# Designing a minibinder for an acidic helical surface

An acidic protein surface poses a chemical problem. Its carboxylates are comfortable in water, so a binder must compensate for any it buries while also fitting the nonpolar patches between them. The target here was a DUF2170 domain-containing protein from Gammaproteobacteria, possibly a single domain of it, and the binder was a helical miniprotein of 81 residues.

Target sequence: MSQHTCWSPFMLNTPQTQNSLRDYAIRLSQARTPQGYTFECQHIEGETEVLQIDIVGTPSFPIFMTQTETQILCITYLWTEADIKAGKREEMLEMMLETSIAIPLSAYGRTGEHYVLFGSLSVQSSLEKIIEEIVTLNDNTFDVVTAMEDYIN

Starting binder: GLSEEQVDNSSERSLFVAETMASLLRKSGSKYSKTKLEGMGKLAFSKMKREIKKGNDVAKPYFDAVKNLAEENGIDVEKLL

This is the structural model for those sequences.
Amino acid sequence: MSQHTCWSPFMLNTPQTQNSLRDYAIRLSQARTPQGYTFECQHIEGETEVLQIDIVGTPSFPIFMTQTETQILCITYLWTEADIKAGKREEMLEMMLETSIAIPLSAYGRTGEHYVLFGSLSVQSSLEKIIEEIVTLNDNTFDVVTAMEDYIN
Amino acid sequence: GLSEEQVDNSSERSLFVAETMASLLRKSGSKYSKTKLEGMGKLAFSKMKREIKKGNDVAKPYFDAVKNLAEENGIDVEKLL
Repeated sequence: MSQHTCWSPFMLNTPQTQNSLRDYAIRLSQARTPQGYTFECQHIEGETEVLQIDIVGTPSFPIFMTQTETQILCITYLWTEADIKAGKREEMLEMMLETSIAIPLSAYGRTGEHYVLFGSLSVQSSLEKIIEEIVTLNDNTFDVVTAMEDYIN
Repeated sequence: GLSEEQVDNSSERSLFVAETMASLLRKSGSKYSKTKLEGMGKLAFSKMKREIKKGNDVAKPYFDAVKNLAEENGIDVEKLL
């Protein structure tokens, strides 16, 4: 831990300009939404650090947060290629593209064999904007899973 | 493209998008399958219900367009949920 903080004095001295996933986990765990929801956070170690976020107080999908140099990325997993009903893939993809603009603060994506819903924020975003993204992404995930259910086994 | 006035007004931009999508749906609806219309209806309805709970109706033009298109094809979107 301390070895990574010795690369640059400016990186050690700028708490206002940078937040880590650990800092987000602490702040989210202490936060409460206007609706009364709270958050439980779990670090997932690996080649890329990921924070799993679960919203408490409402039905929720696990949300996976990661951070690059410029953006915060929040993701929910929807289904896989194997889950698509035979003969339905082309229409499913067209519907996803056509309806994505109607989904606030989220967009469809595909990574490998997984379809996801995701949202991106600047690394400069306030905690309030991050919470709005997380809650909105959860709401959208329930909506899209329901909307797309007839394409999926 | 969009005028500078349309770009600078967030609430008007949201309504403009909803009305534009509604117009496009009305022009293209005869080629939509039942499965697609039902899914679009569920999405639009859930979104409208959530916005009404927030005290606004910015999603209504899109929902109405989807609902009308579905009804023209024998589908009652409100009964799907």

No binder was made or tested, and all structures and binding effects were predicted. Each candidate was built from the baseline, the best design up to that point. Below, residues numbered up to 81 belong to the binder, and all higher numbers to the target.

## 1. T35->W + L43->T + S46->E

Against the starting baseline, this candidate lost on predicted affinity. It could not be placed reliably on the target. In helix 2, T35 had rested against the target's Y151, L43 against T99 and D143, and S46 against D143. Charge repulsion or lost nonpolar contact may have contributed, but no mutation was isolated.

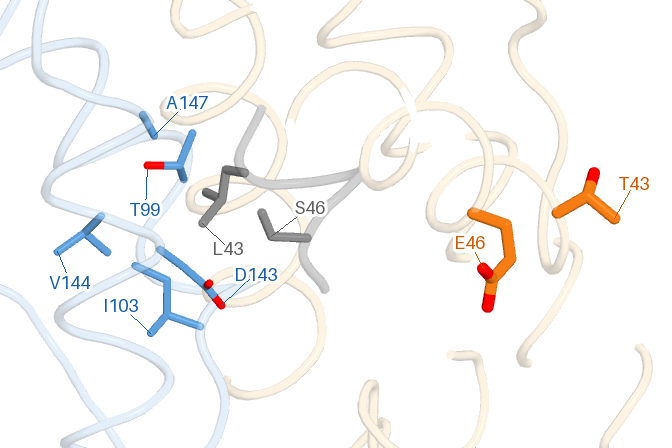
L43->T + S46->E overlaid on the earlier pose near T99 and D143, with old side chains gray, new ones orange and target residues blue. Only one of the repeated predictions is pictured each time, with dashes for its possible hydrogen bonds; only those that persist from model to model count as bonds in the text.

## 2. M21->Q

With M21->Q, predicted binding went down. M21 in helix 1 had covered the target's I101 and A102, and the variant had no dependable pose. A polar amide probably suited that nonpolar patch poorly.

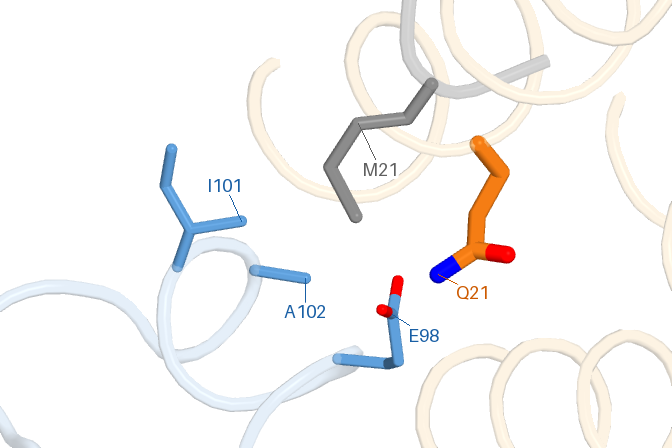
M21->Q with target E98, I101 and A102.

## 3. S46->K

S46->K disfavored binding in the model. Lysine might seem a natural partner for the target's D143, which serine had touched, yet no convincing complex emerged. Size may have mattered more than charge.

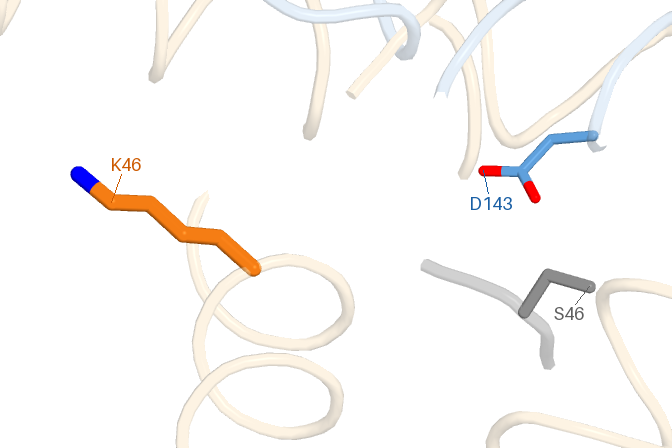
S46->K overlaid on the earlier pose beside target D143.

## 4. G39->L + M40->Y + R50->N

Given these mutations, the model expected diminished binding. The pose became uncertain. G39 had grazed the target's M95 and A147, M40 had contacted M95, and R50 had formed salt bridges with D139 and D143. Crowding and lost charge pairing were both plausible causes.

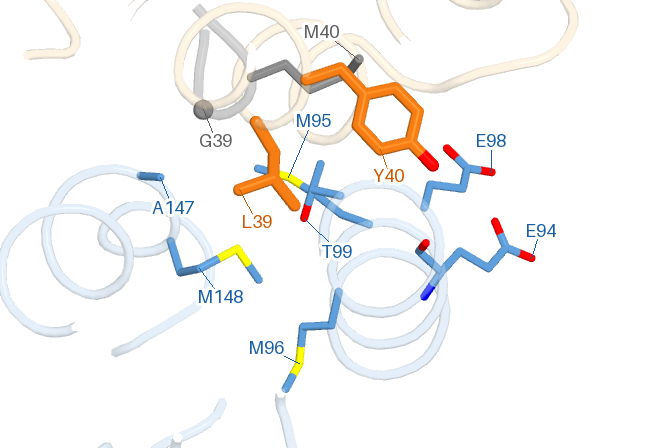
G39->L + M40->Y overlaid on the earlier pose near target M95, T99 and A147.

## 5. K47->M

The K47->M variant probably bound better, according to the model. Lysine in helix 2 had only brushed the target's A102 and P104, whereas methionine settled against I103 and P104. An uncharged chain likely suited this nonpolar loop, although M21 lost contact with A102. This became the baseline.

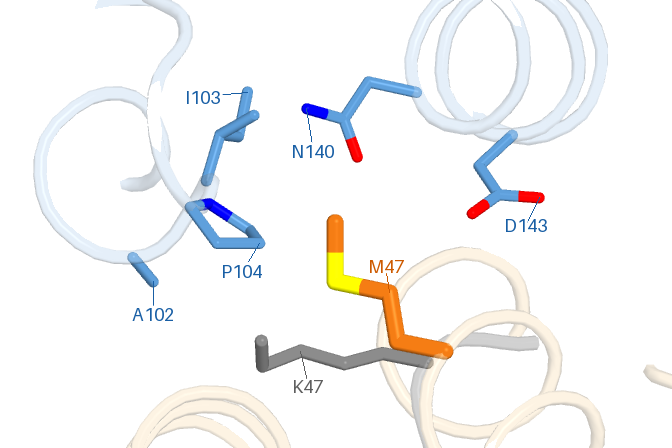
K47->M with target A102, I103 and P104.

## 6. K36->L

Against the new baseline, K36->L lost on predicted affinity. Leucine in helix 2 kept contact with the target's M95, added E91 and E94, and hydrogen-bonded to E91 through backbone, but gave up the salt bridge to E98. New polar contacts from K42 and S46 apparently could not compensate.

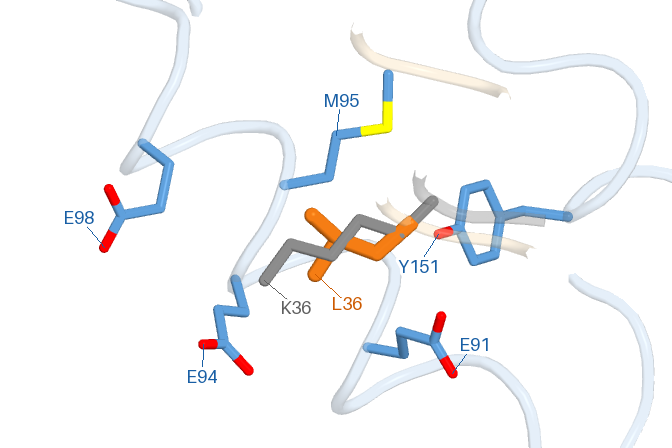
K36->L among target E91, E94, M95 and E98.

## 7. L24->N + E72->D

With this pair, predicted binding went up. Neither position, in helices 1 and 3 respectively, touched the target steadily before or after. The pose shifted, bringing M21 against the target's I101 and Y62 against A102, so the benefit was presumably indirect. Both mutations were carried forward.

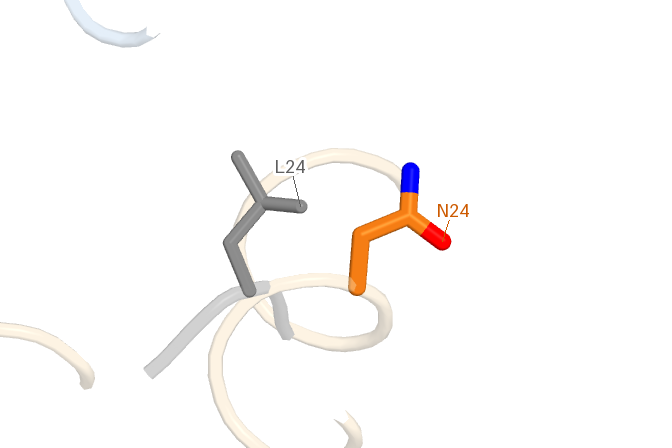
L24->N with the old binder overlaid on the new pose and no target residue close enough to draw.

## 8. Y32->R

Y32->R disfavored binding in the model. Tyrosine in helix 2 had hydrogen-bonded to the target's E98, while arginine found no lasting partner. R50 gained a hydrogen bond to N140, but M40 lost T99. In this pose, the added charge seemingly brought nothing in return.

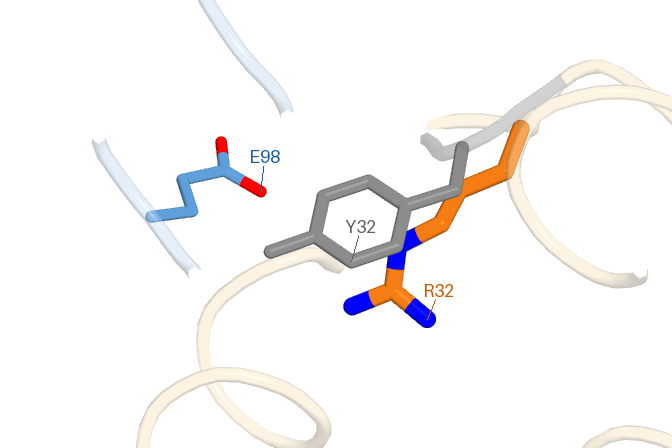
Y32->R near target E98.

## 9. K36->E + K42->R + E51->Y

Given these mutations, the model expected greatly diminished binding. No trustworthy pose remained. K36 and K42 had paired with the target's E98 and E149 respectively, while E51 had skimmed P104. Reversing the charge at 36 was a likely, though unproven, culprit.

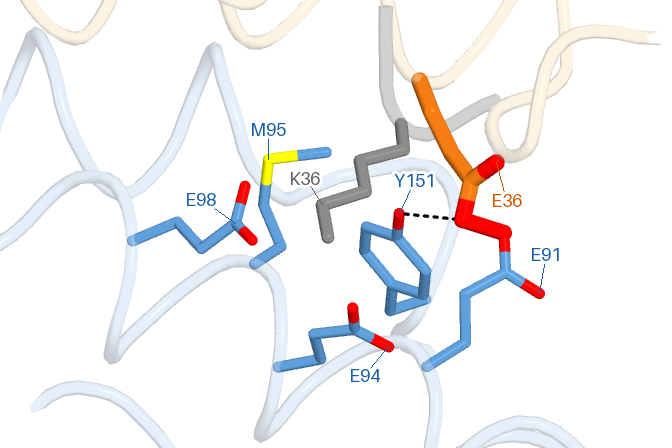
K36->E among target E91, E94, M95 and E98.

## 10. S46->V

The S46->V variant probably bound far worse, by the model's estimate. Valine touched the target's D143 just as serine had, so the contacts did not explain the drop. A branched, nonpolar group may have fitted badly against the carboxylate.

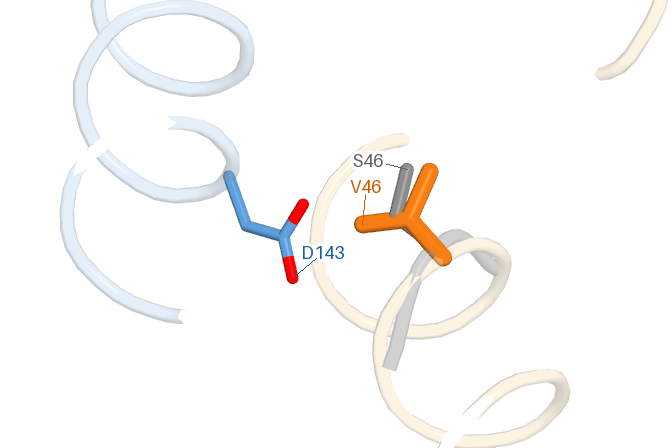
S46->V beside target D143.

## 11. K36->I + G39->I

Against the baseline, this candidate lost heavily on predicted affinity. Its placement was unresolved. Isoleucine could not reproduce the salt bridge from K36 to the target's E98, and at 39 it added bulk where glycine had lain close to M95 and A147. Either could have hurt.

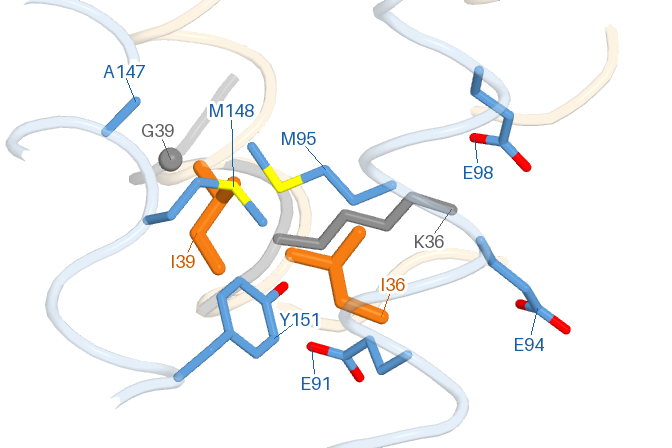
K36->I + G39->I overlaid on the earlier pose near target M95, E98 and A147.

## 12. L43->F + S46->A + R50->K

With these mutations, predicted binding went down. Phenylalanine kept the target's T99 but traded D143, V144 and A147 for A102 and I103, while alanine stayed against D143. Lysine retained the D143 salt bridge and hydrogen-bonded to N140, but lost D139. M47 also left the target's loop, so despite gains elsewhere, the rearranged interface apparently fitted less well.

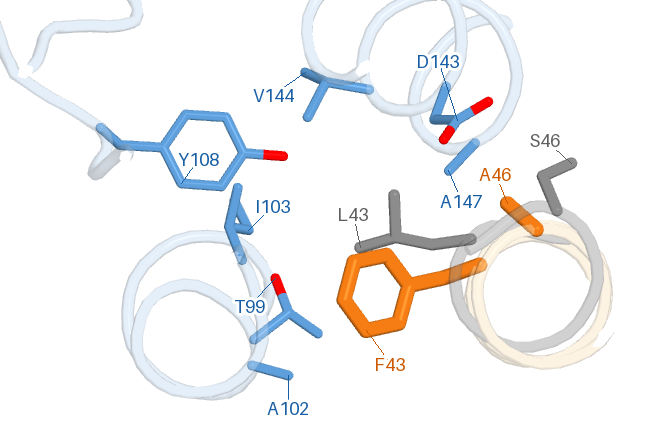
L43->F + S46->A near target T99, I103, D143 and A147.

## 13. K36->R + R50->F + L81->Y

This combination strongly disfavored binding in the model. No clear pose was found. Position 36 stayed positive, and terminal L81 had hardly met the target's T146. Suspicion therefore fell on phenylalanine, which could not replace the R50 salt bridges to D139 and D143, though its effect was not isolated.

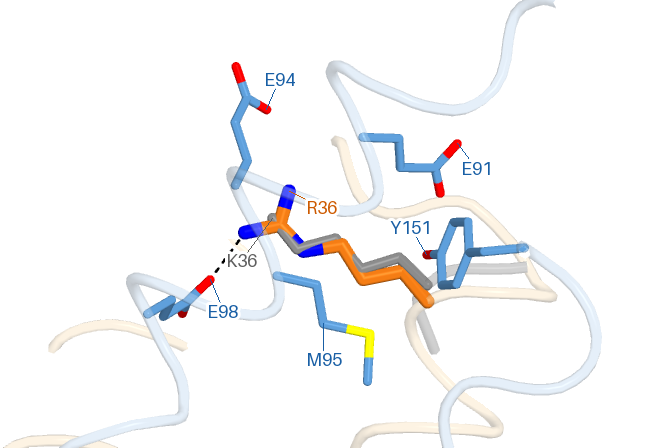
K36->R among target E91, E94, M95 and E98.

## 14. S14->A + L25->Y + Y32->R

Given these mutations, the model expected greatly improved binding. The pose shifted, and R32 exchanged tyrosine's hydrogen bond to the target's E98 for salt bridges with E90 and E94. In helix 1, A14 lightly touched A102 and Y25 made no steady contact. L2 and S10 reached P104, M21 moved from I101 to E98, and E38 drew away from the like-charged D150, while S33 lost its hydrogen bond to E91.

Y32->R alone had lowered predicted binding, so its value apparently depended on the accompanying mutations and the new pose. All three entered the baseline.

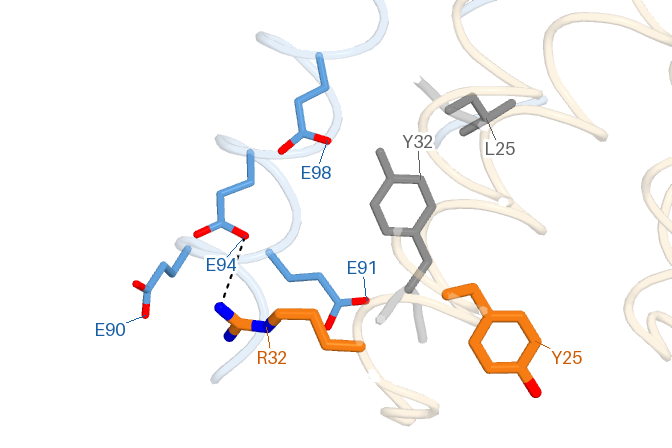
Y32->R + L25->Y with target E90, E91, E94 and E98.

## 15. K31->E

The K31->E variant probably bound about equally, in the model's view. Neither side chain at this helix 2 position engaged the target, which may explain why charge reversal was tolerated. The baseline kept lysine.

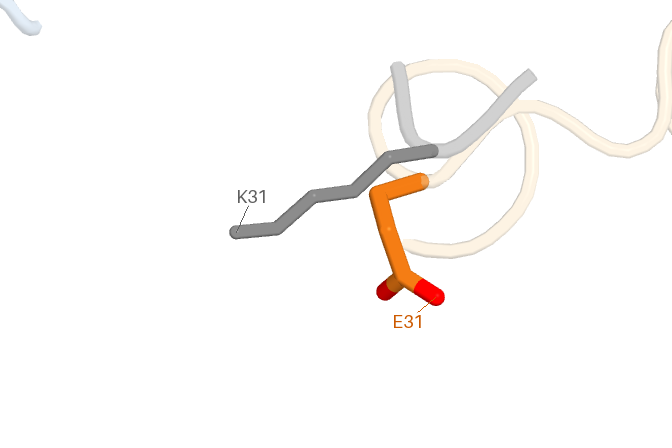
K31->E, with no target residue close enough to draw.

## 16. F16->I + S33->D

Against the baseline, this candidate won on predicted affinity. Neither position, in helices 1 and 2 respectively, had a stable target contact before or after. R32 lost its salt bridge to the target's E90, M21 and K36 lost packing against E98, and E38 again approached D150, so the contacts did not account for the gain. Both mutations were kept.

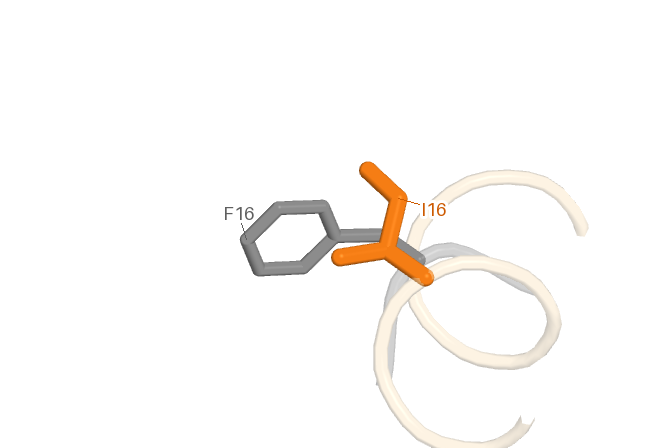
F16->I, with no target residue close enough to draw.

## 17. K36->S + M47->V + R50->P

With these mutations, predicted binding fell sharply. The model offered no credible pose. K36 had paired with the target's E94 and E98, M47 had lain against D143, and R50 had paired with D139 and D143. Both charges disappeared, and proline may also have disrupted helix 2.

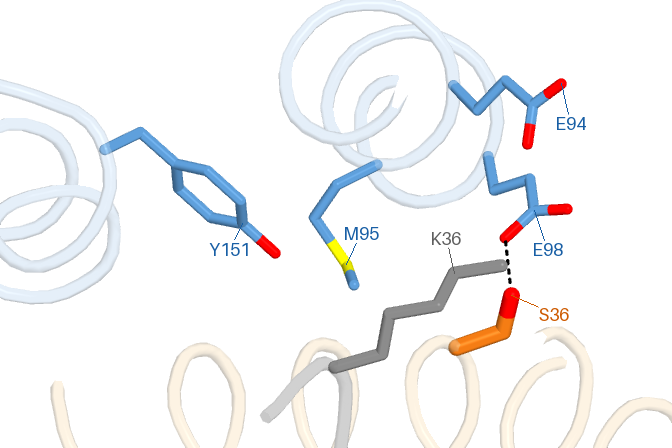
K36->S among target E94, M95, E98 and Y151.

## 18. S10->A

S10->A had a neutral influence on predicted binding. Both residues, in helix 1, rested against the target's P104, suggesting that the hydroxyl was dispensable. The baseline retained serine.

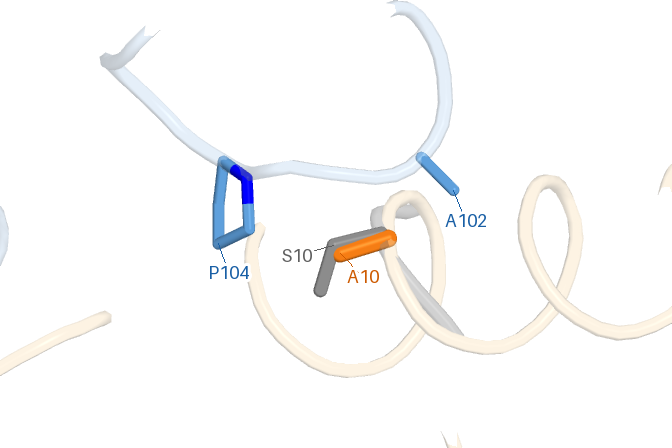
S10->A near target A102 and P104.

## 19. L2->F + L43->F + S46->Y

Given these mutations, the model expected diminished binding. F2, in the N-terminal loop, kept the target's P104 and L105 and added E132 and T136. F43 gained A102, I103 and V144 but left A147. Y46 moved to T146, giving up serine's hydrogen bond to D143, and K54 lost its salt bridge with D139. The broader packing apparently did not repay these polar losses.

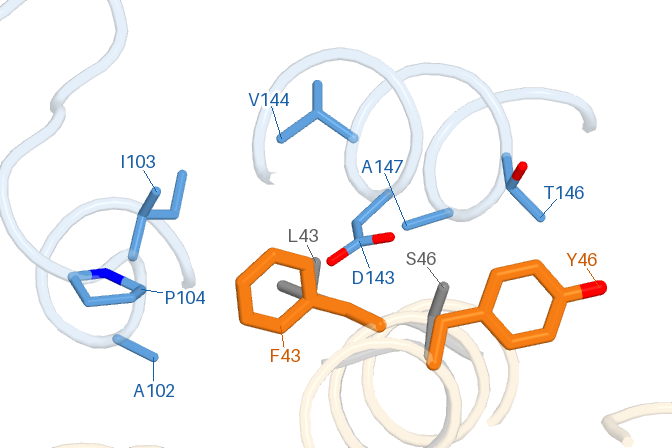
L43->F + S46->Y near target I103, D143, T146 and A147.

## What the predictions favored

Candidate 16 was the best overall, with a confidently modelled interface and far better predicted binding than the start. It carried S14->A + F16->I + L24->N + L25->Y + Y32->R + S33->D + K47->M + E72->D.

Final binder: GLSEEQVDNSSERALIVAETMASNYRKSGSKRDKTKLEGMGKLAFSMMKREIKKGNDVAKPYFDAVKNLAEDNGIDVEKLL

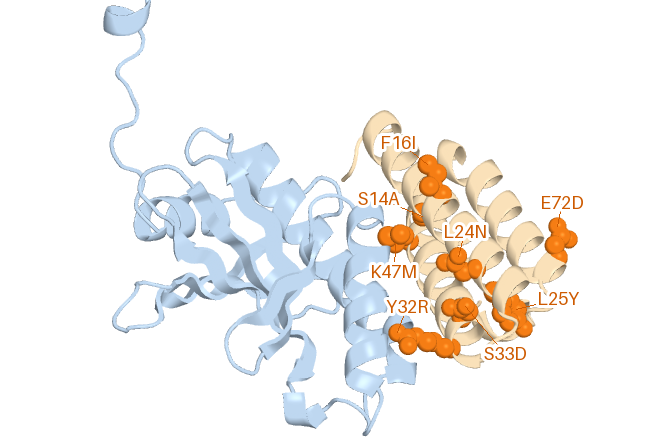
The final complex, with the target pale blue, the binder pale orange and side chains that differ from the start as orange spheres.

The predictions favored a helix 2 that met the target's acids with positive side chains: K36 at E94 and E98, K42 at E149, R50 at D139 and D143, K54 at D139 and, in the final pose, R32 at E94. Between these, they favored moderately sized nonpolar residues, with M40 at T99, L43 at A147 and M47, which ended against D143. Outside that helix, M21 covered M95, R13 hydrogen-bonded to the backbone of I101, and L2 and a small residue at 10 met P104.

The predictions argued against making position 21 polar, removing the charge at 36, or replacing the small, polar S46 beside D143 with lysine or valine. Bulk at 39, phenylalanine at 43 and replacements of R50 also fared poorly, though only in combinations. Several gains involved positions without steady target contacts, so mutations outside the interface also deserved attention, each judged in the context of its pose.